Biochemist: The target is 2-amino-4-hydroxy-6-hydroxymethyldihydropteridine pyrophosphokinase: MIHTAYIALGSNLGDRQANLLDAIARIGGLGGVKRVSSWYETEPVEMTDQPWFVNAALELSTNLEPIALLRGLLRVEQAMGRHREIPKGPRNIDLDLLLFDNEVINTPELTLPHPEMHNRGFVLAPLAEIAPDAVHPLLRKTASTLLETLIDPAEVRRVPPSVE

The starting nanobody is: QVQLVESGGGLVQAGGSLRLSCAASGFTFRIIIMGWYRQAPGKQRELVAAILDSGTKFYADFVKGRFTISRGNAKNTVYLQMNSLSVEDTAVYYCATRLVREGDVGATKYWGQGTQVTVSS

Structural biologist: All the structures and binding effects we discuss are computed predictions, not measurements.

Biochemist: Numbering each chain sequentially, what does Glu102Asp in the nanobody's CDR3 do?

Structural biologist: It is predicted to be helpful and becomes the incumbent, the design we build on. Either acid only grazes target Gly29, so the benefit may be indirect: binder Gly106 gains a backbone hydrogen bond to target Arg26.

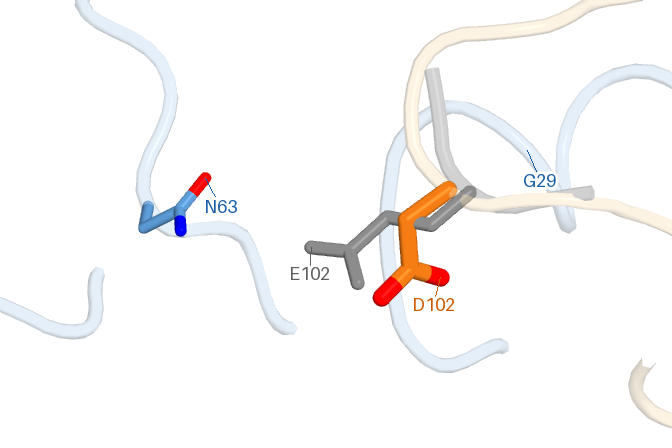
Glu102Asp near target Gly29 and Asn63, with the old side chain gray, the new one orange and target residues blue. Here and below, any dashes link polar atoms that lie close in one sampled model; the text follows the consensus of the predictions, so the two can differ.

Biochemist: What about Ser54Ile in CDR2, with Arg98Tyr and Gly106Asp in CDR3?

Structural biologist: Together they are predicted to be helpful, and all are kept. Ile54 rests against target Val33 and Arg35, where serine made little contact. Tyr98 gives up a salt bridge to target Asp22 but preserves the packing and removes a positive charge beside target Arg26. Either change could contribute.

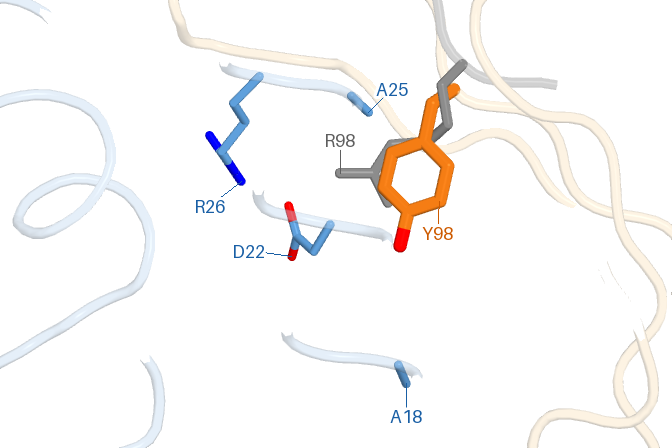
Arg98Tyr with target Ala18, Asp22, Ala25 and Arg26.

Biochemist: And Arg30Lys in CDR1, with Ala50Val and Leu52Tyr in CDR2?

Structural biologist: This variant is predicted to be very harmful, so the incumbent stays. Lys30 still bonds to the target backbone, Val50 still meets target Leu21, and Tyr52 adds target Ile24. Binder Phe58 loses target Leu21, possibly through crowding, but the contacts don't explain so large a decline.

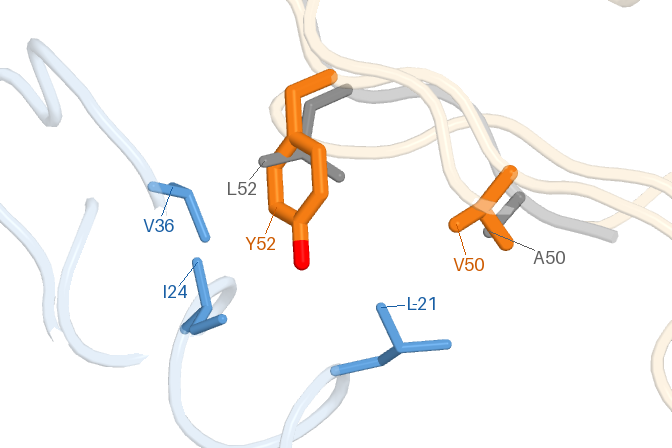
Leu52Tyr and Ala50Val with target Leu21, Ile24 and Val36.

Biochemist: How do Ile33Leu, Phe58Met and Asp106Phe fare, one in each CDR?

Structural biologist: They are predicted to be very harmful. The nanobody shifts, Met58 lacks phenylalanine's contact with target Val36, and binder Gly103 loses its backbone hydrogen bond to target Gly29. No single mutation can be blamed.

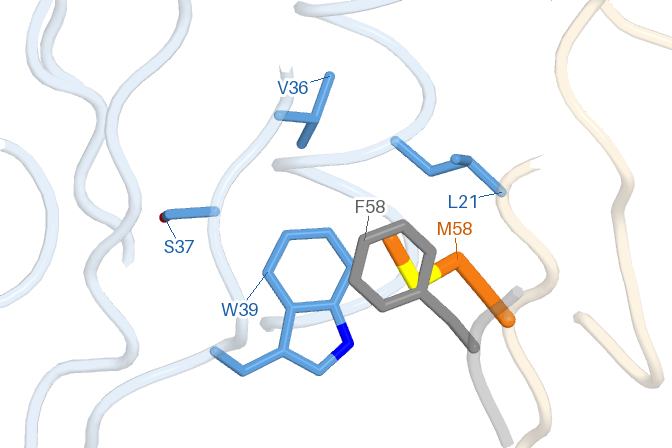
Phe58Met with target Leu21, Val36 and Trp39.

Biochemist: What of Ile33Val, Phe58Ser and Tyr98Glu?

Structural biologist: The set is predicted to be harmless, but brings no gain and isn't kept. Binder Val33 still touches target Leu21 and Ala25. Ser58 trades some packing for hydrogen bonds to target Gln17 and Trp39, perhaps offsetting repulsion between Glu98 and target Asp22.

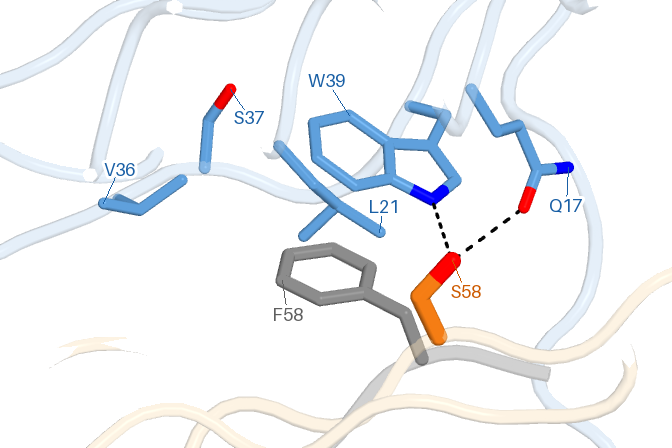
Phe58Ser with target Gln17, Leu21 and Trp39.

Biochemist: And Ala50Asp, Leu52Phe and Gly103Ile?

Structural biologist: That combination is predicted to be very harmful. No reliable binding arrangement emerges, so there are no new contacts to interpret. One possible cost is putting a charge where alanine touched the target's hydrophobic Leu21.

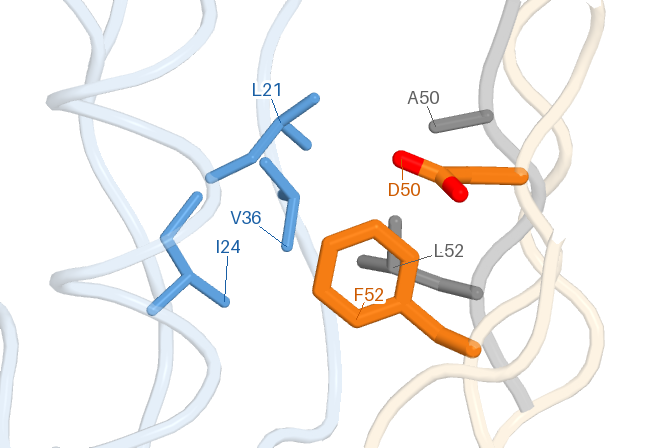
Leu52Phe and Ala50Asp with target Leu21, Ile24 and Val36.

Biochemist: What happens with Ile54Phe, Val105Gln and Asp106Glu?

Structural biologist: These are also predicted to be very harmful. Phe54 keeps isoleucine's partners, but CDR3 loosens. Val105 nestled against target Leu30, Arg75 and Val76, with a backbone hydrogen bond to Arg26; glutamine merely skims the area. That patch probably prefers a compact, nonpolar side chain.

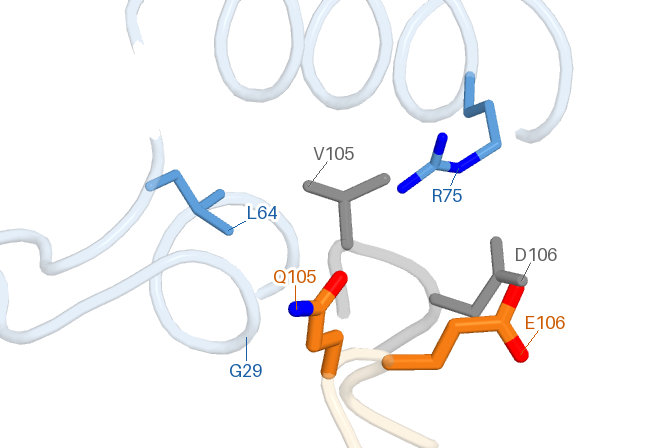
Val105Gln and Asp106Glu near target Gly29, Leu64 and Arg75, with the old binder overlaid on the new pose.

Biochemist: What does Phe58Tyr do alone?

Structural biologist: It is predicted to be harmless, leaving the incumbent in place. The ring still lies against target Leu21 and Trp39, exchanging contact with Val36 for a hydrogen bond to the Ser37 backbone, apparently an even trade.

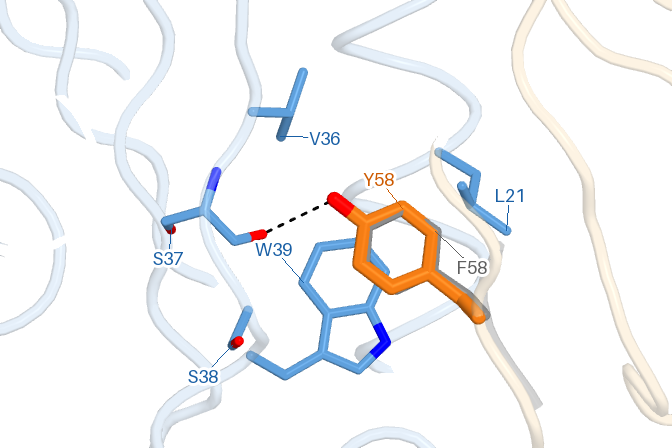
Phe58Tyr with target Leu21, Val36, Ser37 and Trp39.

Biochemist: How about Ile33Tyr, Leu52Val and Asp102Ser?

Structural biologist: This trio is predicted to be very harmful. The shorter Val52 no longer reaches target Val36, while Tyr33 brings more bulk to the same target partners, Leu21 and Ala25. Both could spoil the hydrophobic fit.

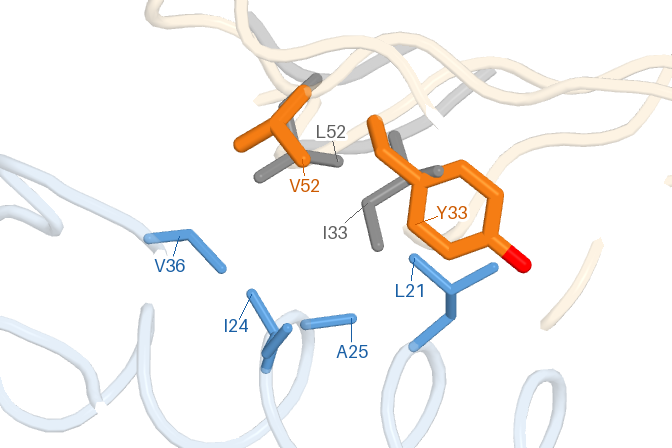
Ile33Tyr and Leu52Val with target Leu21, Ala25 and Val36.

Biochemist: And Ile33Val and Phe58Tyr, with Ala107Pro in CDR3?

Structural biologist: The variant is predicted to be helpful and becomes the incumbent. Binder Val33 retains its packing, Tyr58 bonds to target Ser37, and Tyr98 gains a hydrogen bond to target Asp22. Pro107 leaves target Ala25 but stays against Arg26. Proline may stiffen the loop, though its contribution isn't isolated.

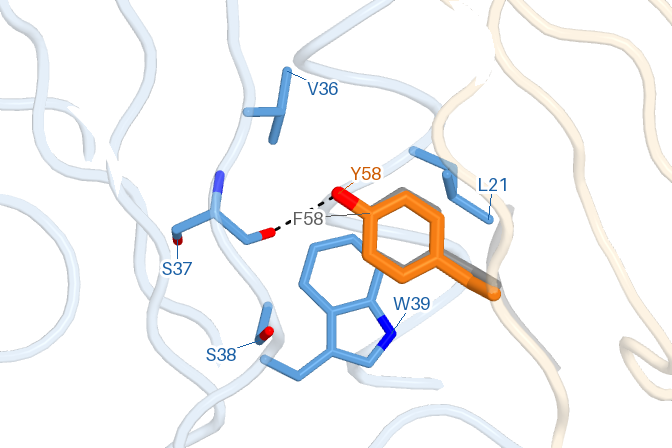
Phe58Tyr with target Leu21, Ser37 and Trp39.

Biochemist: What about Gly103Leu by itself?

Structural biologist: It is predicted to be harmless, though it isn't adopted. The hydrogen bond to target Gly29 joins two backbones and survives, so it apparently doesn't require glycine in the binder.

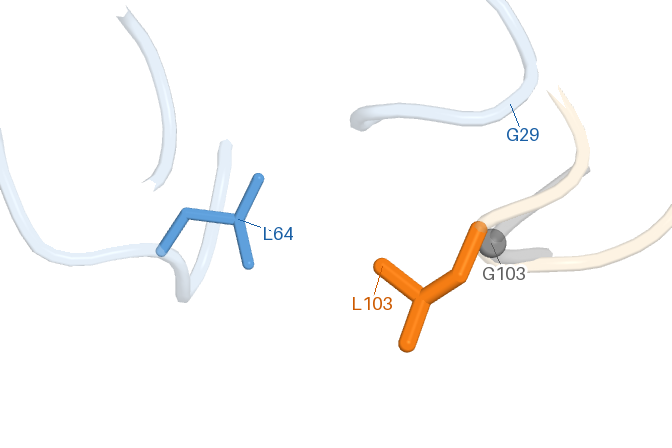
Gly103Leu with target Gly29 and Leu64.

Biochemist: And Tyr98Leu, Val100Lys and Gly103His, all in CDR3?

Structural biologist: Together they are predicted to be very harmful. Leu98 has no hydroxyl and loses target Asp22, while His103 loses the backbone bond to target Gly29. Lys100 gains a hydrogen bond to target Gly28, but binder Arg30 loses its own.

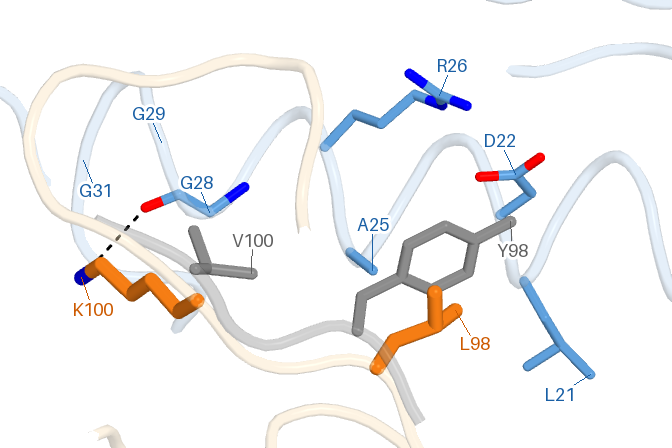
Tyr98Leu and Val100Lys with target Asp22, Ala25, Gly28 and Gly29.

Biochemist: What does Tyr58Val do?

Structural biologist: This mutation is predicted to be harmful. Valine still touches target Leu21 and Trp39 but drops the bond to Ser37. Phenylalanine managed without that bond, and serine without a ring in a combined variant, so lacking both may be the problem.

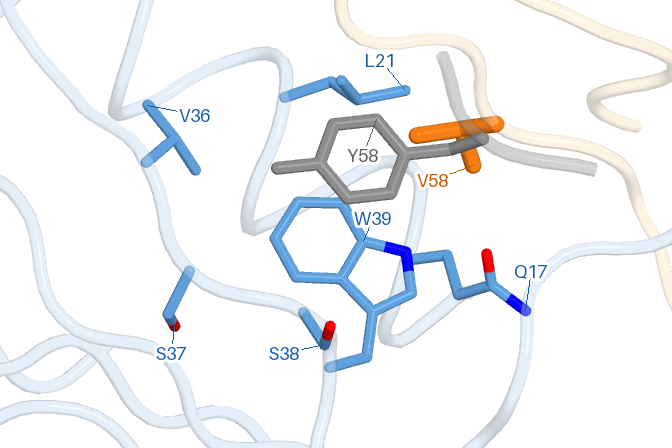
Tyr58Val with target Leu21, Ser37 and Trp39.

Biochemist: How do Arg30Trp, Asp104Arg and Asp106Leu fare?

Structural biologist: They are predicted to be very harmful. None of the new residues holds a stable contact. Arg30's hydrogen bond to target Gly28 disappears, as does the salt bridge that the incumbent's Asp106 makes with target Arg26. Removing acids near that arginine plausibly weakens charge complementarity.

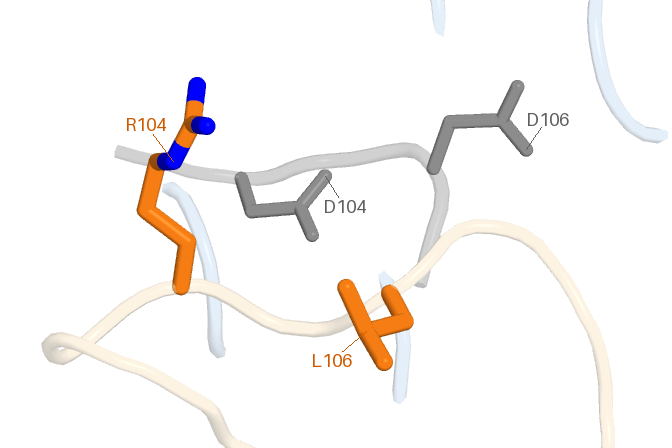
Asp106Leu and Asp104Arg, with the old binder overlaid on the new pose and no target residue near enough to draw.

Biochemist: What about Ile32Tyr in CDR1, with Ala50Leu and Val100Asn?

Structural biologist: The result is predicted to be very harmful. Ile32 and Val100 both leaned on target Gly28, and that packing fades as the nanobody repositions. Asn100 gains a backbone bond to target Gly29, but binder Val33 leaves target Leu21 and Ala25, perhaps displaced by the larger Leu50.

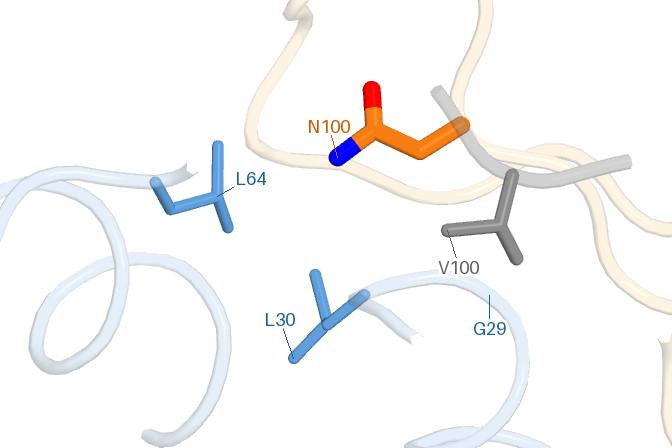
Val100Asn near target Gly29, Leu30 and Leu64, with the old binder overlaid on the new pose.

Biochemist: And Arg30Ala, Ile32Leu and Val33Trp in CDR1?

Structural biologist: This variant is predicted to be very harmful. Leu32 finds target Ile24, Ala25 and Val33, but Ala30 loses the bond to target Gly28, and Trp33 loses target Leu21. Tryptophan may be too bulky against this helix.

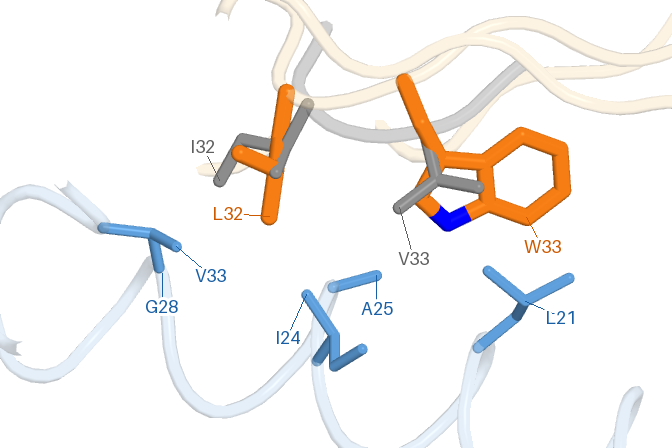
Ile32Leu and Val33Trp with target Leu21, Ile24, Ala25, Gly28 and Val33.

Biochemist: Which design is best overall?

Structural biologist: The incumbent carrying Ile33Val, Ser54Ile, Phe58Tyr, Arg98Tyr, Glu102Asp, Gly106Asp and Ala107Pro is predicted to be far better than the start, with a confidently modelled interface: QVQLVESGGGLVQAGGSLRLSCAASGFTFRIIVMGWYRQAPGKQRELVAAILDIGTKYYADFVKGRFTISRGNAKNTVYLQMNSLSVEDTAVYYCATYLVRDGDVDPTKYWGQGTQVTVSS

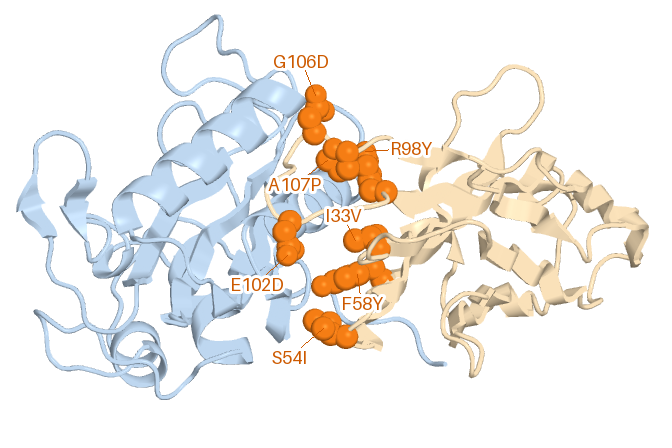
The final complex, with the target pale blue, the binder pale orange and side chains that differ from the start as orange spheres.

Biochemist: So what does this target want from a binder?

Structural biologist: The predictions favor compact nonpolar side chains at binder positions 33 and 50 against the target helix bearing Leu21, with Leu52 and Ile54 covering the neighboring strand. Ile32 and Val100 suit target Gly28, and Val105 suits the target's Leu30, Arg75 and Val76 patch. Binder position 58 accepts phenylalanine or tyrosine beside target Trp39, and possibly a small hydrogen-bonding residue.

Among polar contacts, they favor Arg30 reaching the backbone of target Gly28, Tyr98 bonding to target Asp22, Asp106 pairing with target Arg26, and the backbone at 103 meeting target Gly29. They disfavor valine at 58 and, judging only from combined mutations, bulk at 33 or 50, charge at 50, resizing Leu52, a polar residue at 105, and stripping CDR3 of its acids near target Arg26.